Designing a minibinder against an AAA family ATPase

The target is an AAA family ATPase from Terriglobia.

Target sequence: MAEAVIFVGLPGSGKTTYFQEHFAATHEHVSRDVQQSTAREAALIDECLRSGRSFVVDNTNATRAVRALYIRRAKAAGFRILSYFFDTPARTAIGRNNHRKDKRRIPVPAILKAAKHLEPPSLDEGIDEIETIRPEPDSDRETFTQPAS

Starting binder sequence: QFSEEVREMLEELLKILKFDMTRPKNEEQFEEAKENQYRILKDMLEYVDFKDEKEKELFKEEFEKKLKELEKEFKKRHQ

Here is the predicted structure of the unmutated complex.
């Protein structure tokens, strides 16, 4: 059965690394960073839904309203719907982001706004399974000096 | 005298500051953590929509006041 996988998590929470390690061989990568436009992102999703190809939506996906856009279409296409919740504290995400030296760095106020509005995924959204991904215990002790990679 | 959004951001920033500045175990780690906090402050000052320069100055003052308190506490614990 084809699956639509919805990542939920702050910038800097490790979503794309997790995609590369666990999904890249079997799932299309839907991401604002990769497609660089909402239109191209939507077109890739439409193609996956039409062809029965599994995909991961690797964006913040912070709110139920945003997730409902994906869930409704994927359910109509007969997809199984999974969500991976990257339960990373805001300060950890900020620490990783703050050590970035390239264009990918996100302004800290934007991360704080995302954290304030973050709605954890719930089965009552029509999600079939939820997996919660947490940082290692004690990773917080080292965020003050660790570069984001 | 902060707008609601700016006040909430300051509150979160001060929580992060306290958490990060109470974990260093030596002066070298403390200075590194302090440098990281100033990078965060720079980002806040650049990207937050302050209503005026007074609000921005007060925001910076609150951050620096808290940092000085934490530095004093660190020196007591480790000297």
């Amino acid at each position: 059965m084809a699956e639509a996988v919805i990542f939920v998590g702050l910038p800097g929470s490790g979503k794309t690394t997790y995609f590369q390690e666990h999904f890249a061989a079997t799932h299309e990568h839907v991401s604002r960073d990769v497609q660089q436009s909402t239109a191209r992102e939507a077109a890739l999703i439409d193609e996956c839904l039409r062809s029965g190809r599994s995909f991961v939506v690797d964006n913040t996906n912070a709110t139920r309203a945003v997730r409902a856009l994906y869930i409704r279409r994927a359910k109509a296409a007969g997809f199984r719907i999974l969500s991976y919740f990257f339960d990373t504290p805001a300060r950890t995400a900020i620490g990783r982001n703050n050590h970035r030296k390239d264009k990918r760095r996100i302004p800290v106020p934007a991360i704080l706004k995302a954290a304030k509005h973050l709605e954890p995924p719930s089965l009552d959204e029509g999600i079939d399974e939820i997996e919660t991904i947490r940082p290692e215990p004690d990773s917080d002790r080292e965020t003050f000096t660790q570069p984001a990679s | 005298q902060f707008s609601e959004e700016v006040r909430e951001m300051l509150e979160e920033l001060l929580k992060i500051l306290k958490f990060d500045m109470t974990r260093p175990k030596n002066e070298e780690q403390f200075e590194e953590a302090k440098e990281n906090q100033y990078r965060i402050l720079k980002d806040m000052l650049e990207y937050v929509d302050f209503k005026d320069e007074k609000e921005k100055e007060l925001f910076k003052e609150e951050f620096e006041k808290k940092l000085k308190e934490l530095e004093k506490e660190f020196k007591k614990r480790h000297q």

Every structure and outcome here comes from computer prediction, and none has been measured in an experiment.

In the first trial, the binder's first helix offers Glu5, which forms a salt bridge with the target's Lys113, and Arg23, which sits near the like-charged target Arg141. Would you keep the E5Q+R23K variant or drop it? Drop it; predicted binding suffers. Neither new side chain holds a steady contact. Glutamine gives up the charge pairing while lysine stays positive, so the pair probably costs an attraction without offering a new one.

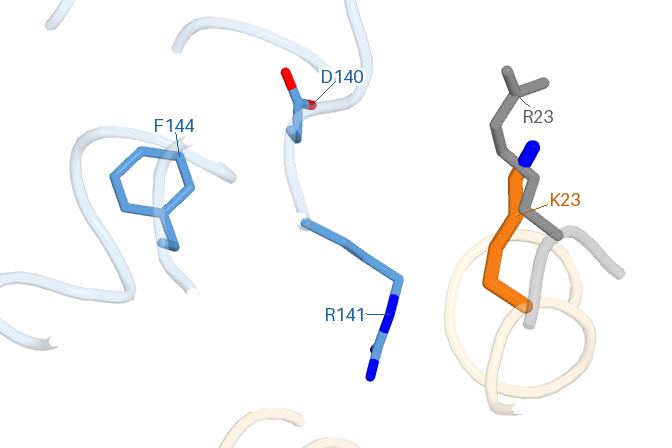
R23K beside target Asp140, Arg141 and Phe144, with the old side chain gray, the new one orange and the target's residues blue. Throughout, dashed lines are the polar contacts of just the one model drawn; the discussion ignores those that don't recur across predictions.

Binder Ile16 and Phe19 lean on target Arg91, with Phe19 also reaching Asp140, while second-helix Ile40 rests against target Ile94 and Val108. Should you prioritize I16V+F19M+I40Y when choosing binders to make? No; predicted binding falls sharply. The variant has no reliable placement on the target. Tyrosine may crowd the hydrophobic patch, though the other two mutations could also be responsible.

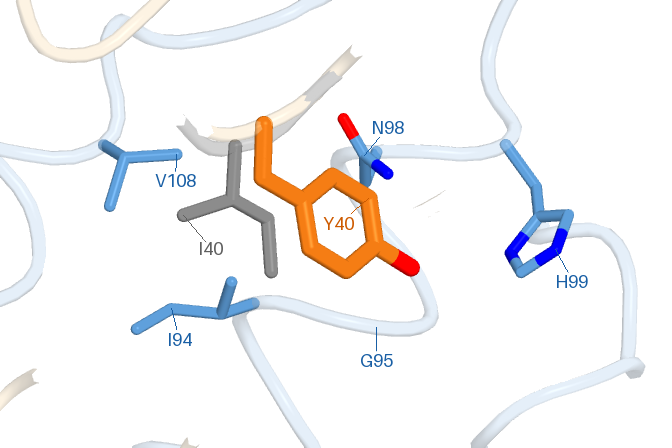
I40Y, overlaid on the earlier design's pose, near target Ile94, Asn98 and Val108.

On the second helix, binder Ala33 has no lasting contact. Its Asp43 pairs with target Arg105, lies against Pro107 and Val108, and hydrogen-bonds to the Val108 backbone. If you introduce A33L+D43Q, does binding go down? Yes, it is predicted to drop a long way, and the docking becomes uncertain. Glutamine is one carbon longer than aspartate and may overshoot that backbone.

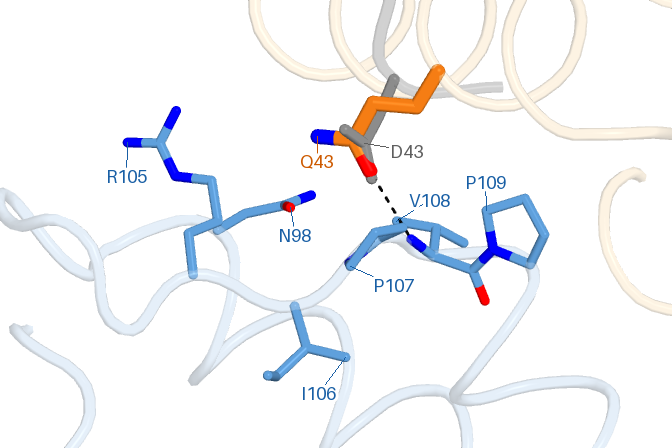
D43Q beside target Arg105, Pro107 and Val108.

Binder Glu8 forms a salt bridge with target Lys116, Arg23 is near target Arg141, and second-helix Met44 covers target Val108, Pro109 and Leu112. Is E8Q+R23H+M44I a gain or a loss? Seemingly a large loss in predicted binding. No dependable complex emerges. Removing a charge pair and replacing flexible methionine with a branched side chain could both contribute.

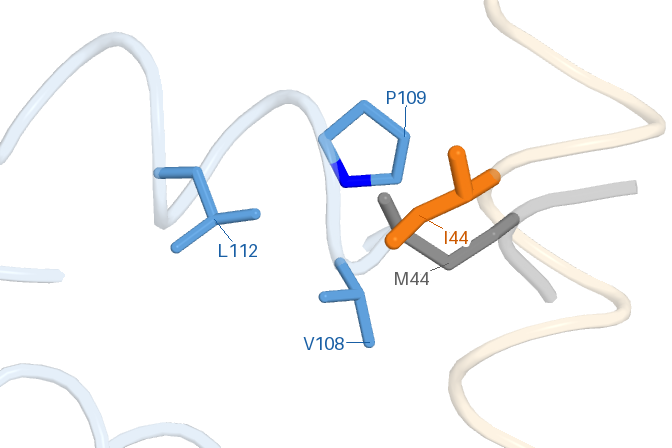
M44I beside target Val108, Pro109 and Leu112.

Binder Phe19 touches target Arg91 and Asp140, Gln29 has no steady partner, and Asn36 makes a backbone hydrogen bond with target Asn98. Can F19Y+Q29A+N36L out-bind the best design so far? No, it is predicted to fall short. Tyr19 keeps only Arg91, Ala29 stays unengaged, and Leu36 meets target His99 without the Asn98 bond. Losing that bond is a plausible cause.

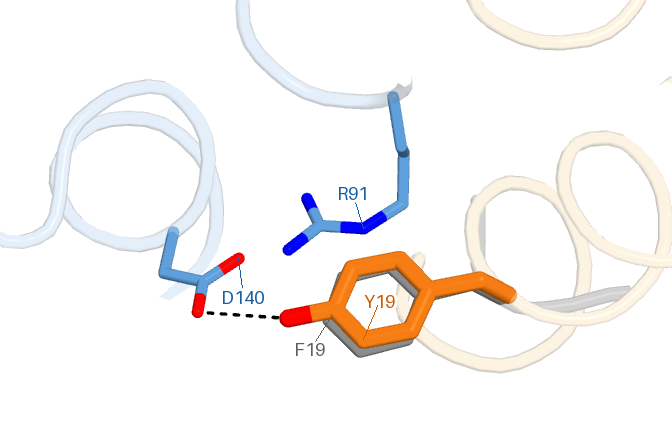
F19Y beside target Arg91 and Asp140.

Binder Met9 lies against target Pro109 and Lys113, Arg23 neighbors target Arg141, and Lys25, in the loop after the first helix, has no regular contact. Is M9E+R23D+K25W an improvement? No, it is a predicted step backward. Asp23 finds target Phe144 and Trp25 spreads along Phe144 to Pro147, but Glu9 only grazes Pro109 and Leu112. The new contacts on the target's tail may not repay putting a charge on a nonpolar surface.

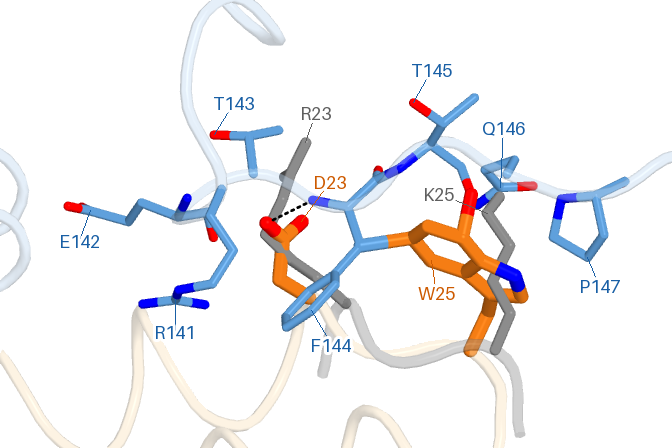
R23D and K25W near target Arg141 and the stretch from Phe144 to Pro147.

Binder Glu12 brushes target Leu112, Asn36 bonds with target Asn98, and Asp43 holds target Arg105 and the Val108 backbone. Would you keep E12G+N36G+D43V? Drop it; predicted binding suffers badly. The binder's position becomes uncertain. Valine's side chain cannot hydrogen-bond, and two glycines may loosen the helices.

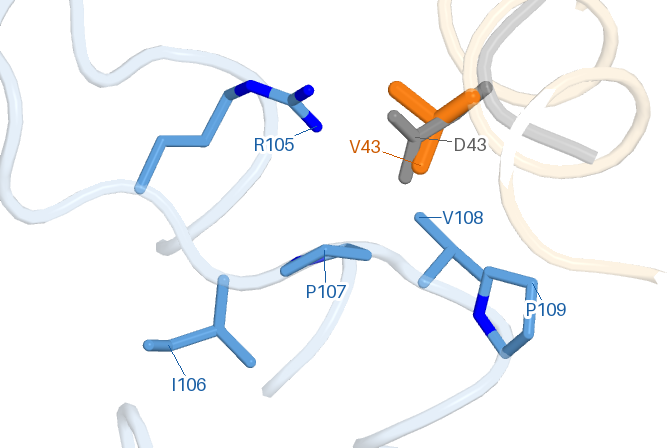
D43V, overlaid on the earlier design's pose, near target Arg105, Pro107 and Val108.

Binder Met9 contacts target Pro109 and Lys113, while Asp43 grips the target's Arg105 to Val108 stretch. Does M9L+D43G deserve priority? No; expected binding falls steeply, with no trustworthy arrangement of the chains. Leucine is the milder change, so suspicion falls on glycine, which removes the bonding side chain altogether.

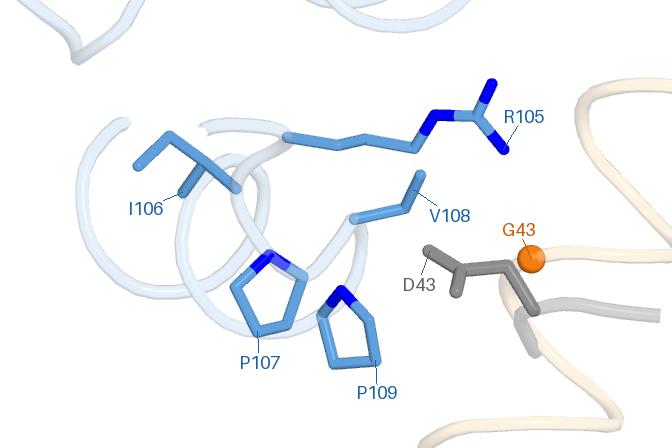
D43G beside target Arg105, Pro107 and Val108.

Binder Glu5 pairs with target Lys113, first-helix Asp20 skims target Arg91, and Met44 covers target Val108, Pro109 and Leu112. Does E5N+D20N+M44V lower binding? Yes, the prediction drops. Asn20 reaches target Phe144, but Asn5 loses the salt bridge and merely brushes target Lys116. Val44 no longer reaches Leu112, and binder Met9 lets go of Lys113. A thinner grip on this target helix probably matters.

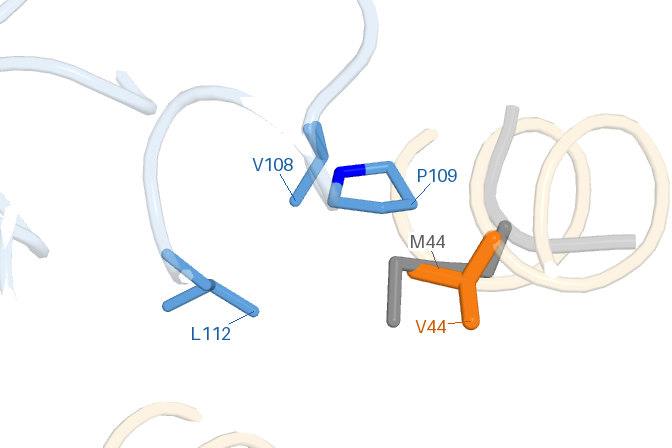
M44V beside target Val108, Pro109 and Leu112.

Binder Phe19 rests on target Arg91 and Asp140, and second-helix Glu32 on target Thr145. Is F19Y+E32M a gain or a loss? Seemingly a gain in predicted binding, and it becomes the best design so far. Tyr19 hydrogen-bonds to Arg91, and Met32 covers target Phe144 as well as Thr145. Binder Asp20 and Pro24 also meet the target's tail, and Arg23 forms a salt bridge with target Asp140. A hydroxyl near charged groups and a nonpolar chain beside an aromatic ring both make chemical sense. Tyr19 also appeared in a losing combination, however, so it cannot take the credit alone.

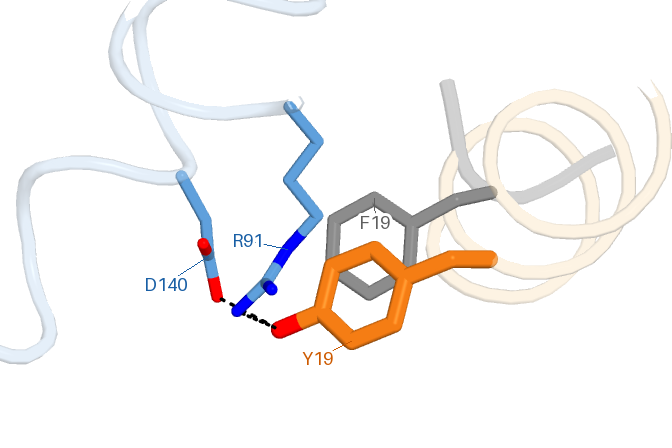
F19Y beside target Arg91 and Asp140.

In this updated design, binder Glu5 pairs with target Lys113, Asp20 touches target Thr143, and Asp43 bonds to target Arg105 and the Val108 backbone. Can E5K+D20R+D43E out-bind it? No, it is predicted to fall far short, with no credible docking. Lys5 and Arg20 bring positive charge toward a basic surface. Glu43 keeps its charge but, like glutamine, may be too long.

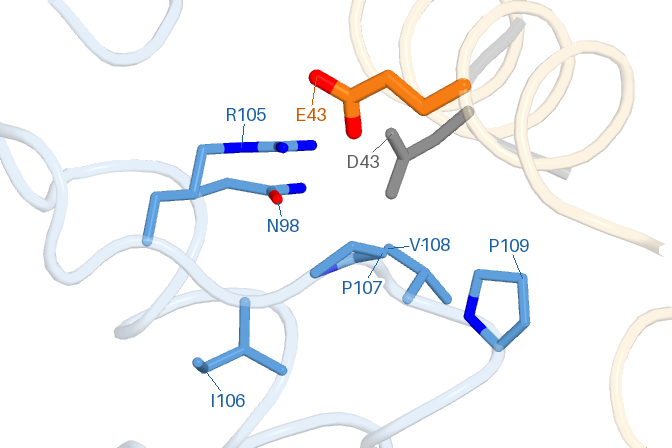
D43E, overlaid on the earlier design's pose, near target Arg105, Pro107 and Val108.

Along the binder's second helix, Arg39 touches target Pro147, Asp43 bonds to target Arg105 and the Val108 backbone, and Tyr47 lies over target Pro107 and Pro109. Is R39L+D43N+Y47H an improvement? Yes, a predicted improvement, and all three mutations carry forward. Leu39 contacts target Asn98, Arg105 and Pro147, and His47 keeps both prolines. Asn43 gives up the salt bridge but hydrogen-bonds to the backbones of both Ile106 and Val108. Elsewhere, binder Asp20 pairs with target Arg91. Asparagine retains aspartate's length, which suggests that fitting the backbone matters more than charge at position 43.

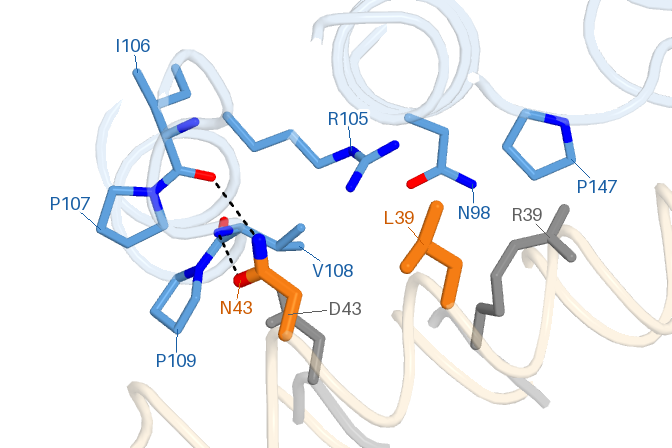
D43N and R39L near target Asn98, Arg105, Ile106, Val108 and Pro147.

Binder Gln29 now touches target Phe144, Leu39 meets target Asn98, Arg105 and Pro147, and Met44 spans target Val108, Pro109 and Leu112. Would you keep Q29E+L39R+M44F? Drop it; modelled binding suffers. Glu29 gains a salt bridge with target Arg141, and Arg39 touches Asn98 and Ala148. But Phe44 misses Pro109, binder Asp20 loses target Arg91, and Met32 leaves Phe144. The new charge pair apparently cannot offset these losses.

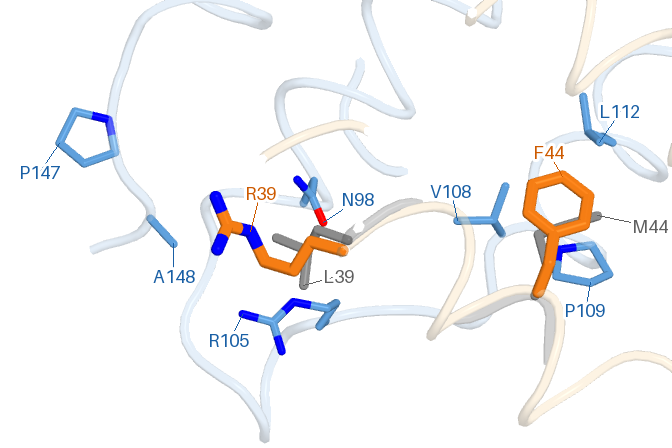
L39R and M44F near target Asn98, Val108, Pro109, Leu112 and Ala148.

Binder Met9 contacts target Pro109, Leu112 and Lys113. Asn36 bonds with target Asn98 and with the backbone of Glu142, Thr143 and Thr145, while Val48, just past the second helix, grazes target Pro109. Should you prioritize M9V+N36S+V48I? No; predicted binding falls heavily. Ile48 settles against Pro109, but Val9 has no steady contact and Ser36 keeps only the Asn98 bond. Both are probably too short to do their predecessors' work.

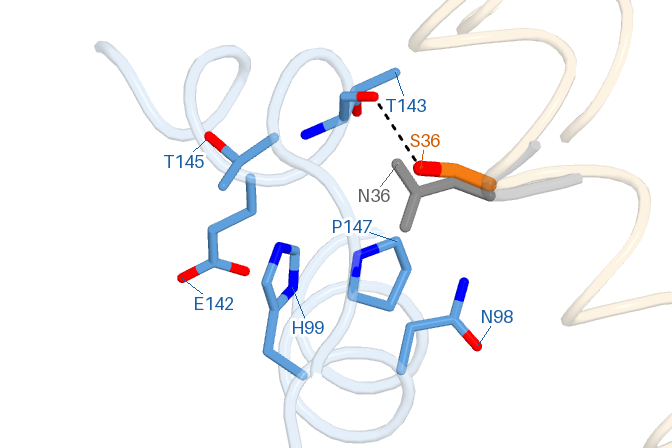
N36S near target Asn98, Glu142, Thr143 and Thr145.

Binder Tyr19 leans on target Arg91, Asp20 pairs with that arginine and touches Thr143, and Ala33 meets target Phe144. If you introduce Y19F+D20H+A33K, does binding go down? Yes, it is predicted to drop. Phe19 still touches Arg91, but His20 loses the salt bridge and Lys33 only skims target Glu142. Binder Asn36 also loses its Asn98 bond. The larger side chains at 20 and 33 may displace the target's tail.

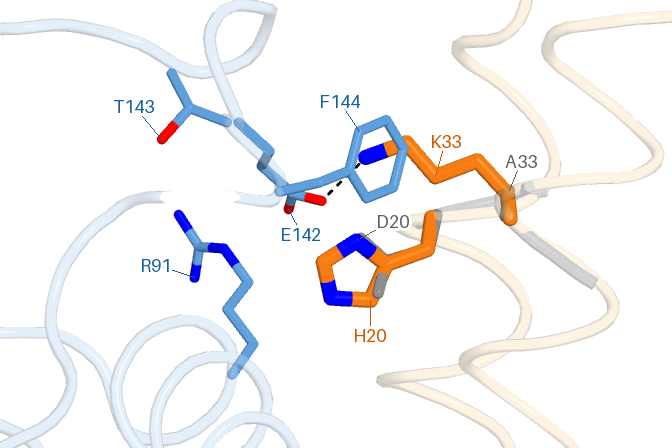
D20H and A33K near target Arg91, Glu142, Thr143 and Phe144.

Binder Asp20 contacts target Arg91 and Thr143, Met32 lies along target Phe144 to Gln146, and third-helix Lys68 has no steady contact. Is D20I+M32I+K68D a gain or a loss? Seemingly neither; predicted binding is a wash, and the best design so far stays. Ile32 keeps the same partners, Ile20 keeps only Thr143, and Asp68 remains unengaged. Binder Tyr19 regains a hydrogen bond to Arg91. Position 32 seems to accept another nonpolar residue, and the Asp20 salt bridge looks dispensable.

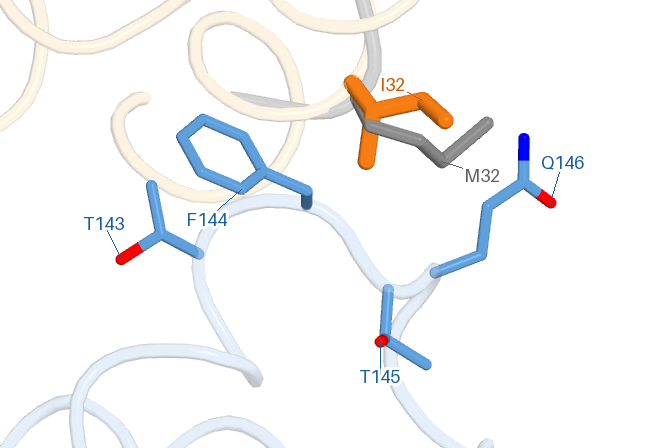
M32I beside target Phe144, Thr145 and Gln146.

Binder Leu39 touches target Asn98, Arg105 and Pro147, and Met44 touches target Val108, Pro109 and Leu112. Can L39R+M44F, this time without Q29E, out-bind the best design so far? No, it is predicted to fall short. Arg39 leaves Arg105 and hydrogen-bonds to target Gln146, while Phe44 again misses Pro109. A rigid ring may follow this surface less well than methionine, although the two mutations are not separated.

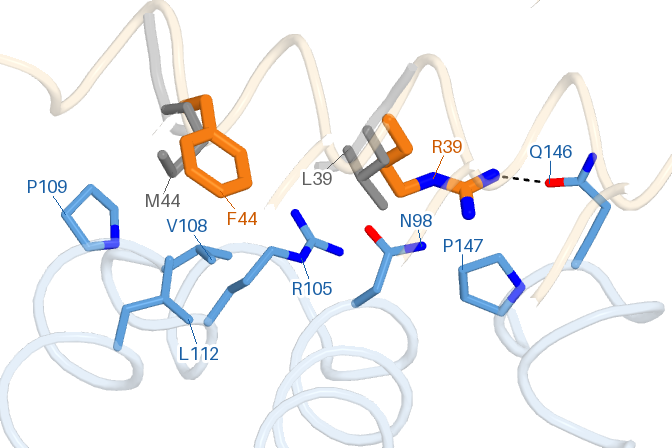
L39R and M44F near target Asn98, Val108, Pro109, Leu112 and Gln146.

Binder Asp20 contacts target Arg91 and Thr143, second-helix Glu35 touches target Pro147, and Leu39 meets target Asn98, Arg105 and Pro147. Is D20G+E35P+L39R an improvement? Yes, predicted binding improves, and this variant takes over. Gly20 just brushes target Phe144, and Pro35 makes no steady contact. Arg39 hydrogen-bonds to the Asn98 backbone despite lying near the like-charged Arg105. Binder Ile16 shifts from target Arg91 to Ile94 and Phe144, and Tyr19 bonds to target Asp140. Glycine may make room for the tail, but the contacts do not explain proline's part. Arginine's presence here also points toward Phe44 as the problem in the two M44F variants.

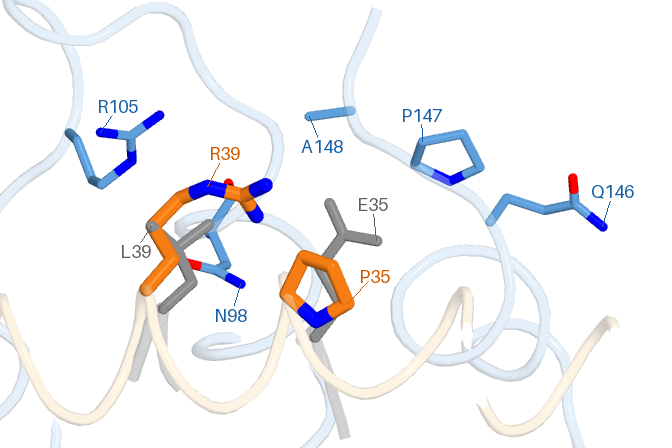
L39R and E35P near target Asn98, Arg105, Gln146 and Pro147.

That variant is the best overall. It carries F19Y+D20G+E32M+E35P+D43N+Y47H, with Arg39 restored, and is predicted to bind far better than the starting design, through a confidently modelled interface.

Final binder sequence: QFSEEVREMLEELLKILKYGMTRPKNEEQFEMAKPNQYRILKNMLEHVDFKDEKEKELFKEEFEKKLKELEKEFKKRHQ

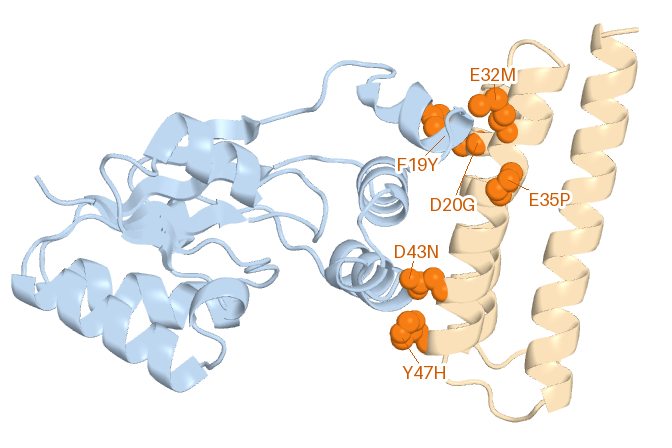
The whole final complex, with the target pale blue, the binder pale orange and side chains that differ from the start as orange spheres.

What does this target want from a binder? Since mutations always came in groups, each preference is an inference. The predictions favor a short polar side chain at binder position 43, ideally asparagine, to bond with the target's Ile106 and Val108 backbone. Around target Ile94, Val108, Pro109 and Leu112, they favor methionines at binder positions 9 and 44, isoleucines at 16 and 40, and a ring at 47 over the prolines. Binder Glu5 and Glu8 supply negative charge for target Lys113 and Lys116. Toward target Asn98 and the tail, the favored binder residues are Asn36 for hydrogen bonds, Tyr19 beside target Arg91 and Asp140, a nonpolar side chain at 32, and leucine or arginine at 39, with room for glycine at 20.

The predictions argue against longer, nonpolar or absent side chains at binder position 43, branched or aromatic replacements for Met44, shortening or charging Met9, replacing Asn36, and removing the acidic charges at 5 and 8.